# Nanobody substitutions against ribonuclease HII

The target is ribonuclease HII from Gammaproteobacteria: MFMKFIQRKQYPNILLAGVDEAGRGPLAGPVVAAAVILDPAHCIHGLKDSKKLTALQRRSLFSKIRKHALAWSVASASVIEIDNINILQATFLAMQRAVAKLKISPQLILVDGNQSPKFSCESKAIIKGDDLVSAISAASIVAKVVRDRLMSMLDKRYPLYGFAQHKGYTTGKHIEALRIHGPCRIHRKHFAPVKESADFRQQQ

The starting nanobody, numbered sequentially like the target: EVQLVESGGGLVQAGGSLRLFCAASGFTISKAHIAWLRQAPGKRREWVALILTNGTTFYADSVKDRFTISRDNAKNTVSLQMNSLKPEDTAIYFCARIPPEEGGLWGQGTQVTVSS

Modelled complex:
Amino acid sequence: MFMKFIQRKQYPNILLAGVDEAGRGPLAGPVVAAAVILDPAHCIHGLKDSKKLTALQRRSLFSKIRKHALAWSVASASVIEIDNINILQATFLAMQRAVAKLKISPQLILVDGNQSPKFSCESKAIIKGDDLVSAISAASIVAKVVRDRLMSMLDKRYPLYGFAQHKGYTTGKHIEALRIHGPCRIHRKHFAPVKESADFRQQQ
Amino acid sequence: EVQLVESGGGLVQAGGSLRLFCAASGFTISKAHIAWLRQAPGKRREWVALILTNGTTFYADSVKDRFTISRDNAKNTVSLQMNSLKPEDTAIYFCARIPPEEGGLWGQGTQVTVSS
């Protein structure tokens, strides 16, 4: 907070990107990260309290972000990558990919959470940053909307698990589907419920 | 038809100066954010300078204090004054409307070559 506040006062002309991810906790699907540089001349109202937004409100804000942000991007890390390097490192990889895809490179990066990966410019992790920093809130909305759409598309390909509804999160319906059908190709193999379902079926 | 056309590139010795121009047709340049970007051989396109509709300017760290972006509303142009040029400034320079629309709105570019 203090360093951000001082930099904005002393250097008001620094391009700042907010970064956040969606899908760190689910049992299935990729992790998605977004990066957003907001336009200081076009305030997007309603970015605060992004966690309290309805799905309709998120889609509306996503449309405004796409239209008015100076730059935005999304990137992901695959289930295979999550399995190979773990969810924390895969999340960092998705964030690095998102920032690298920005058509205007930022000079300062603010990342939601308690840890930030390395970037080519100065970066800082902001605890509860999606509530505190408008650019992080915008990134949170973009990542969530995009990941939810991906999981709905994956539901068509893997229709036995309910991905369109639970987005891969641990729900009773998801756990029951794993018990009945076993894991599919987009399940994260090393997450405990997924591994337990695969071990059970292998013994049968 | 909406277009941006770059001009003013050329060959210049290190330490020299050059001024690039970005002419808009089909829209009023003062109602758009305009960026200068550059692409050196074998490298990704990078932004250099940005001017917003309200006149606020931004510069990449590599060109800060050497380059100046400005807008001439009467001529419907944005320009880039480049001073103290270095060999690493060698690139094709593009201007673009920000945020970019589908299909990209930028010109074909103008070559700047800085000899040592």

Structures and outcomes alike are computed, with each change's effect inferred from a modelled interface rather than measured.

## 1. I98F

In the starting design, our first template, I98 of CDR3 packs against target L70 and I104. What does phenylalanine do here?

Prediction: Affinity is expected to stay about the same, and the template stands. The nanobody docks differently, with F98 against target L16. The ring may trade one hydrophobic contact for another without net gain.

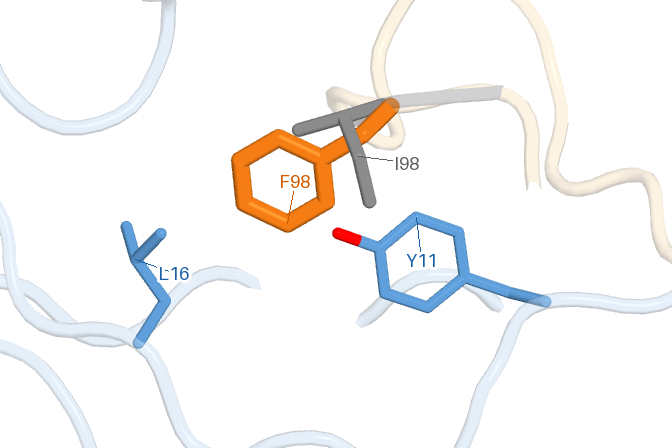
I98F near target Y11 and L16, with the old side chain (gray) overlaid on the new (orange) and target residues in blue. Each close-up shows one of several predicted models, with close polar atoms joined by dashes; the description keeps to bonds found in a majority of the models.

## 2. L50R

The binder's L50, in CDR2, only grazes target L15 and L70. How does arginine compare?

Prediction: The mutant is predicted to bind far worse and is dropped. It has no reliable docking position, plausibly because a long, charged side chain is costly to bury beside two leucines.

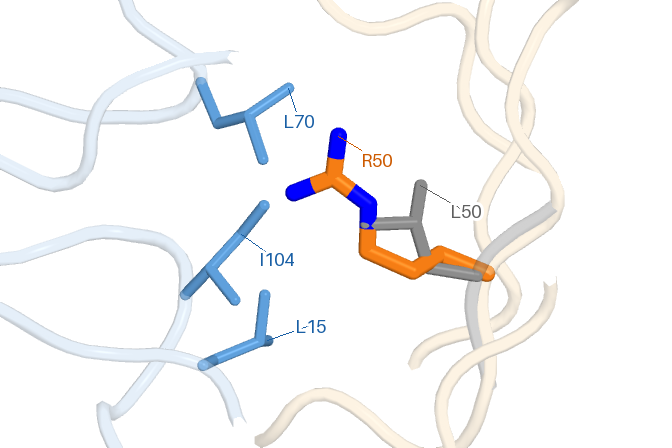
L50R overlaid on the template's pose, with target L15, L70 and I104.

## 3. H33W

H33 in CDR1 hydrogen-bonds to target D39 and lies against both D39 and L70. What happens with tryptophan?

Prediction: H33W is expected to reduce affinity sharply, so histidine stays. The complex cannot be modelled with confidence. The double ring may be too bulky to fit while keeping the bond to D39.

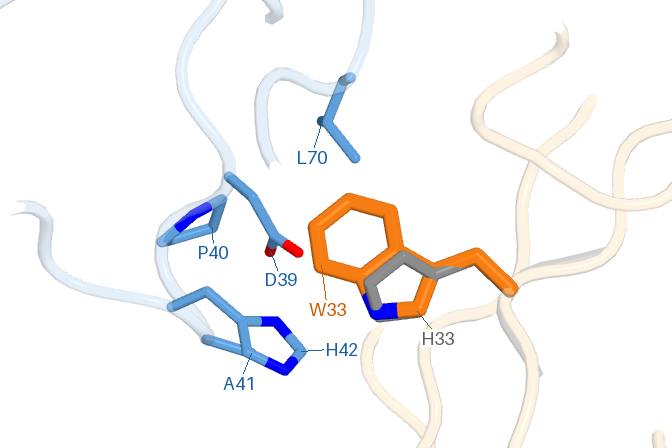
H33W overlaid on the template's pose, near target D39, P40 and L70.

## 4. L52Y+F58Y

In CDR2, L52 rests on target P40, and F58 covers the target loop residues N13, I14 and L15. How do two tyrosines fare?

Prediction: The pair is far inferior by the score and is set aside. No dependable pose emerges. Extra bulk at 52 or the hydroxyl at 58 could be responsible, and this mutant alone cannot distinguish them.

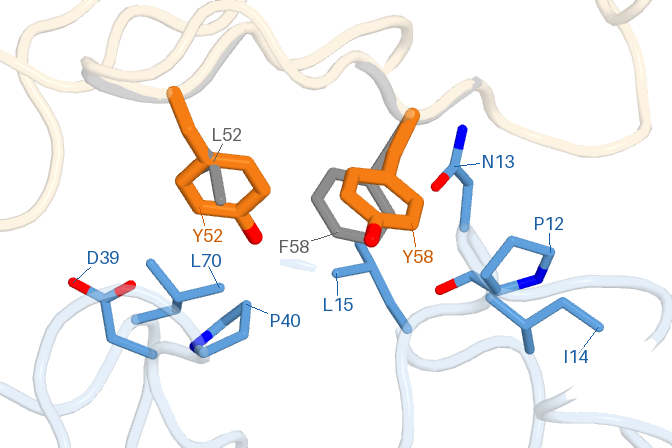
L52Y+F58Y overlaid on the template's pose, near target N13, I14, L15 and P40.

## 5. T57K+I98M

T57 in CDR2 brushes target N13, while I98 sits against target L70 and I104. What follows from lysine and methionine?

Prediction: This mutant is predicted to bind worse, leaving the template unchanged. The binder shifts, M98 meets target I14 and L16, and K57 finds no stable partner. Binder H33 also stops packing against D39. Flexible methionine may hold the original position less well, but its effect cannot be separated from the lysine's.

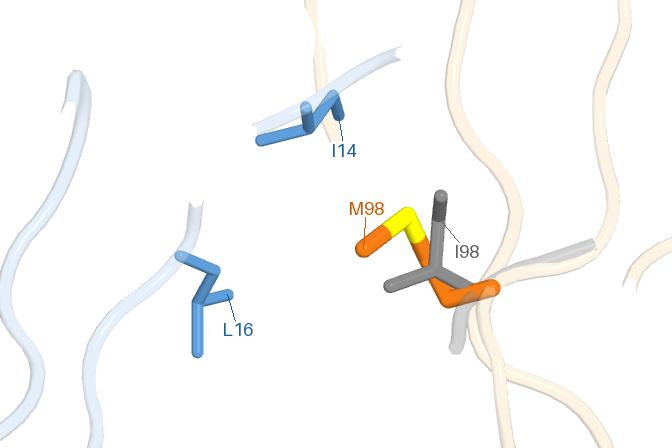
I98M with target I14 and L16, the template overlaid on the mutant's pose.

## 6. F58Y

The binder's F58 lies across target N13, I14 and L15. What does tyrosine do on its own?

Prediction: F58Y is expected to enhance affinity, and the mutant becomes the template. Y58 keeps the same three partners. Elsewhere, binder N54 gains contact with target A41, while I98 loses L70. A ring with a polar tip may suit this partly polar loop, although no new hydrogen bond explains the gain. The result points to L52Y as the likely problem in mutant 4.

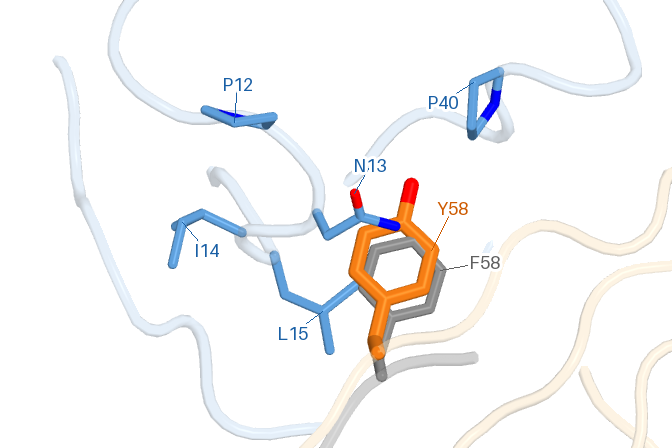
F58Y beside target N13, I14 and L15.

## 7. P99A

P99 in CDR3 makes only glancing contact with target A69 and L70. What is the effect of alanine?

Prediction: A large drop in affinity is expected, so proline is retained. A99 has no consistent target contact, the pose moves, and framework D61 loses its hydrogen bond to target Q107. Proline restricts the backbone, so its value probably lies in shaping CDR3.

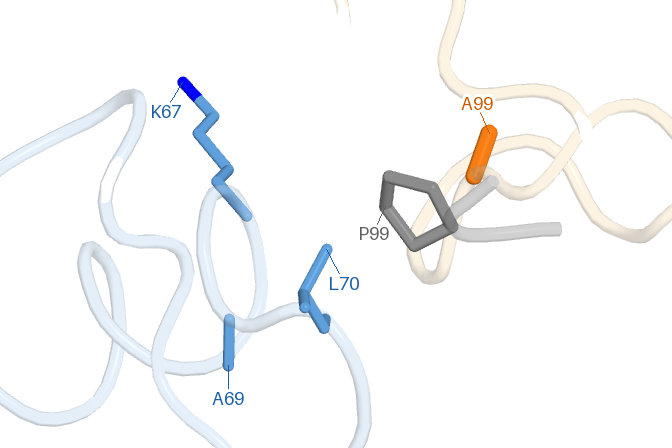
P99A near target K67, A69 and L70.

## 8. N54Y

N54 in CDR2 now leans on target A41. How does tyrosine perform in its place?

Prediction: The mutant is inferior by the score and is not kept. Y54 still contacts only A41, and binder H33 no longer packs against target D39. The larger ring gains no partner and may disturb the fit along this target loop.

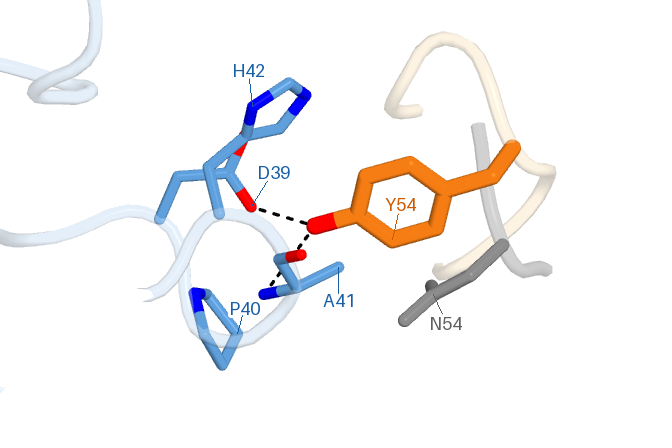
N54Y beside target D39, P40, A41 and H42.

## 9. Y58T+Y59I

Binder Y58 covers target N13, I14 and L15, and neighboring Y59 hydrogen-bonds through its backbone to target Q107. What if they become threonine and isoleucine?

Prediction: The mutant is predicted to bind much worse, so both tyrosines stay. T58 hydrogen-bonds to the N13 backbone but packs only against I14, while I59 preserves the backbone bond to Q107. Binder E101 gains target K67, and N54 loses A41. The new bond probably cannot replace the ring's broad coverage, though Y59I may contribute too.

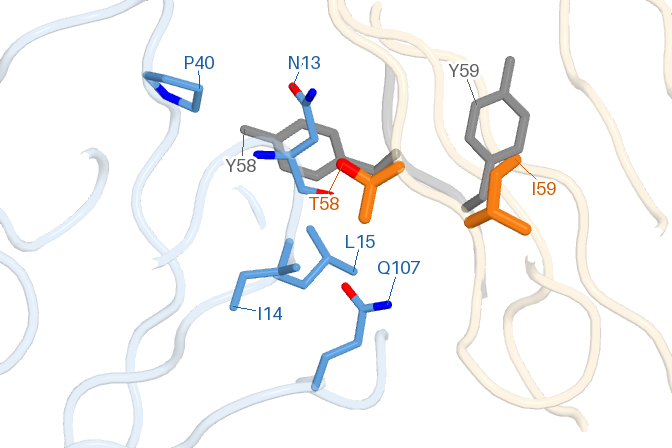
Y58T+Y59I near target N13, I14, L15 and Q107.

## 10. H33F+Y58F

Binder H33 bonds to target D39 and packs against D39 and L70, while Y58 rests on the target's N13–L15 loop. How does phenylalanine at both positions compare?

Prediction: The pair is expected to reduce affinity greatly and is discarded. No trustworthy pose is found. Y58F gives up the earlier gain, but the starting design docks with F58, so H33F is the likelier cause. Its ring cannot hydrogen-bond to D39.

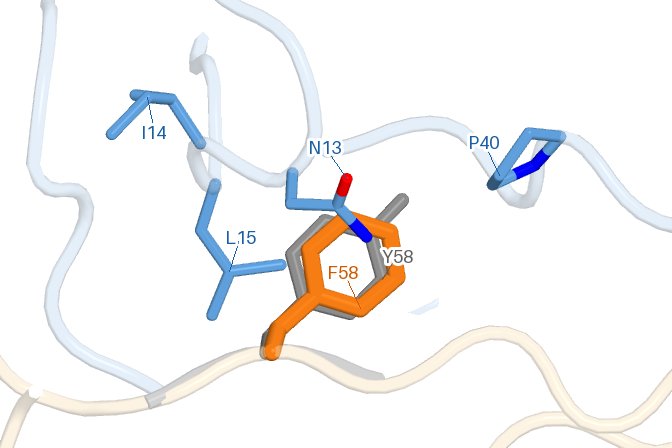
Y58F overlaid on the template's pose, with target N13, I14, L15 and P40.

## 11. Y58P

The binder's Y58 spans target N13, I14 and L15. What comes of putting proline here?

Prediction: Y58P is far inferior by the score, and the template is unchanged. P58 touches N13 and L15 but misses I14, although binder I98 regains target L70. Proline offers less surface than an aromatic ring and may also distort the local backbone.

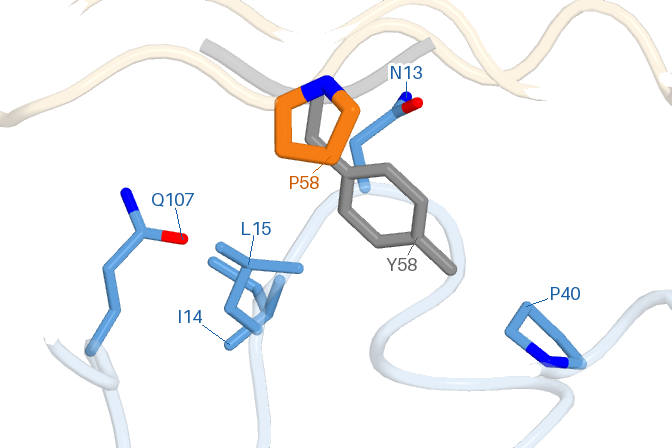
Y58P near target N13, I14 and L15.

## 12. I98L+P99L

In the template's CDR3, I98 packs against target I104, and P99 skims A69 and L70. What do two leucines do?

Prediction: This mutant is predicted to bind far worse and is not carried forward. The pose shifts, leaving L98 scarcely reaching I104 and L99 without a lasting contact. The bond from binder D61 to target Q107 disappears. The resemblance to P99A suggests that losing proline is the main cost.

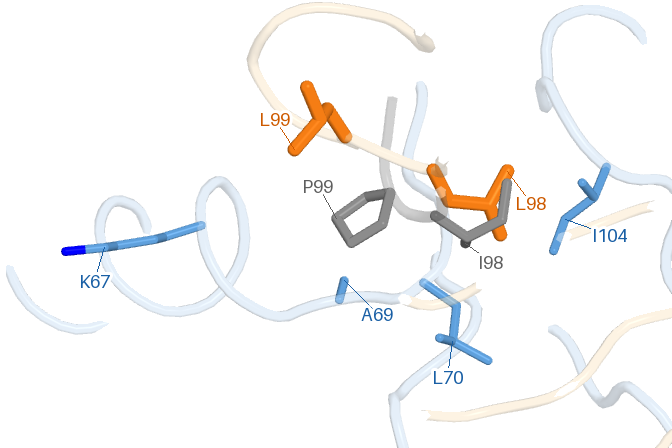
I98L+P99L near target K67, A69, L70 and I104.

## 13. H33N+I98L

Binder H33 hydrogen-bonds to target D39 and packs against D39 and L70, while I98 contacts target I104. How do asparagine and leucine fare together?

Prediction: The pair is expected to enhance affinity, giving a new template. N33 keeps the D39 bond and the L70 contact, and L98 reaches both L70 and I104. Binder W47 adds a hydrogen bond to target S105, L50 packs against I104, and P99 meets K67, although D61 loses its bond to Q107. A compact hydrogen-bond donor and a differently branched hydrophobic residue may let the surfaces settle closer. Neither substitution is tested alone, so the credit belongs to the pair.

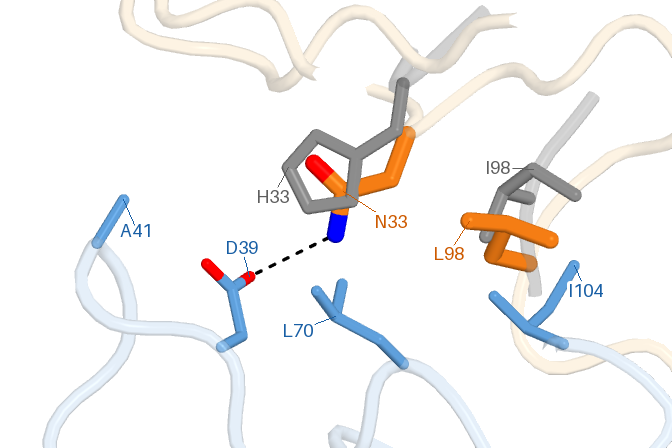
H33N+I98L with target D39, A41, L70 and I104.

## 14. T56N+P99W

T56 in CDR2 lightly touches target N13, and P99 now rests against K67 in a target helix. What happens with asparagine and tryptophan?

Prediction: The mutant is much inferior by the score, and the template holds. Neither new residue keeps a stable contact, and the binder moves. Its W47 loses the added S105 bond and its packing against Q107, while L98 loses L70. Removing proline again seems the likely cause, though T56N is not tested separately.

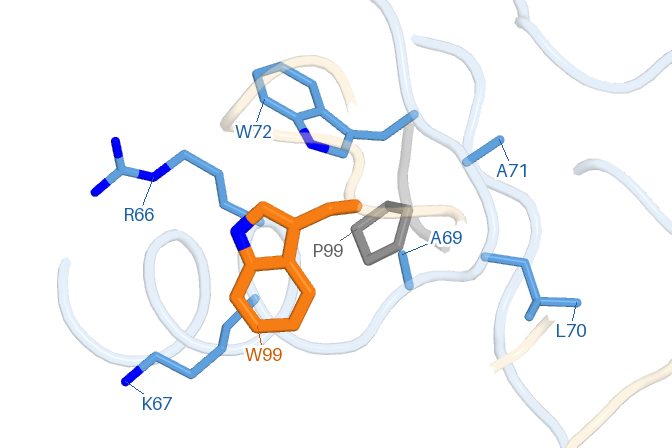
P99W near target R66, K67, L70 and W72.

## 15. L98D

Binder L98 packs against the hydrophobic target residues L70 and I104. What is the effect of aspartate?

Prediction: L98D is expected to reduce affinity severely, so leucine remains. The nanobody adopts another pose, in which D98 only brushes target V133 and S134. Burying a carboxylate against the original nonpolar patch would probably cost too much.

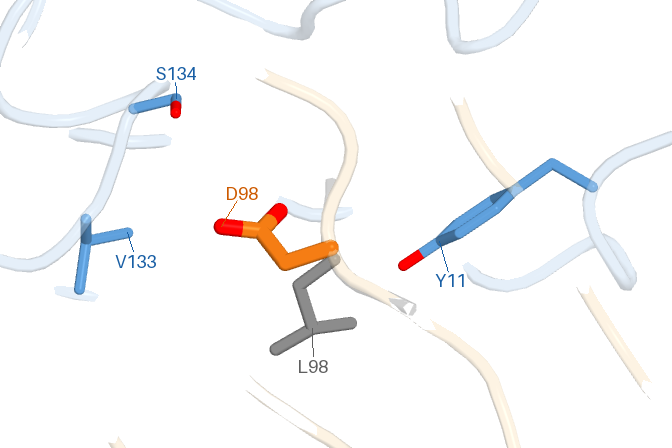
L98D with target Y11, V133 and S134, the template overlaid on the mutant's pose.

## What does this target want from a binder?

The best design is mutant 13, which carries H33N+F58Y+I98L and is predicted to bind far better than the starting nanobody, with a confidently modelled interface.

Its sequence is: EVQLVESGGGLVQAGGSLRLFCAASGFTISKANIAWLRQAPGKRREWVALILTNGTTYYADSVKDRFTISRDNAKNTVSLQMNSLKPEDTAIYFCARLPPEEGGLWGQGTQVTVSS

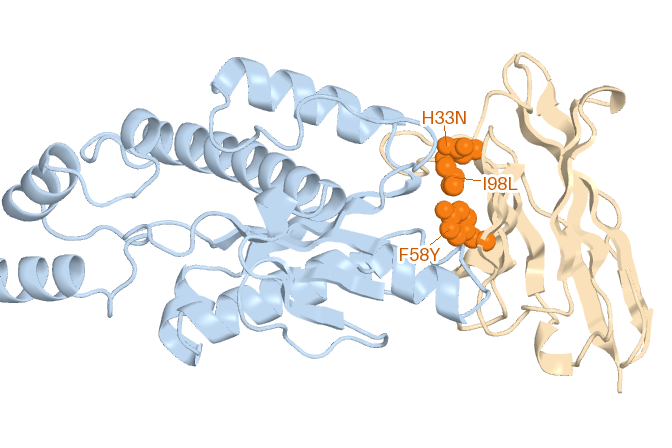
The final complex, with the target pale blue, the binder pale orange and the changed side chains as orange spheres.

The predictions favor hydrophobic side chains against target L15, L70 and I104, supplied by binder W47, L50, L52 and L98. At binder position 33 they favor a modestly sized hydrogen-bond donor for target D39, with asparagine alongside L98 the best combination tried. Position 58 does best with an aromatic ring, preferably tyrosine, over the target's N13–L15 loop. Proline is favored at 99, probably for the shape it gives CDR3.

Other modelled contacts are never probed by substitution. Binder W47 hydrogen-bonds to target S105, R44 and E101 bond to the backbones of A100 and W72 respectively, P100 packs against K103 and I104, and E102 forms a salt bridge with R66.

The predictions argue against charge at binder positions 50 and 98, bulky aromatics at 33, 52 and 54, small residues at 58, and replacing P99.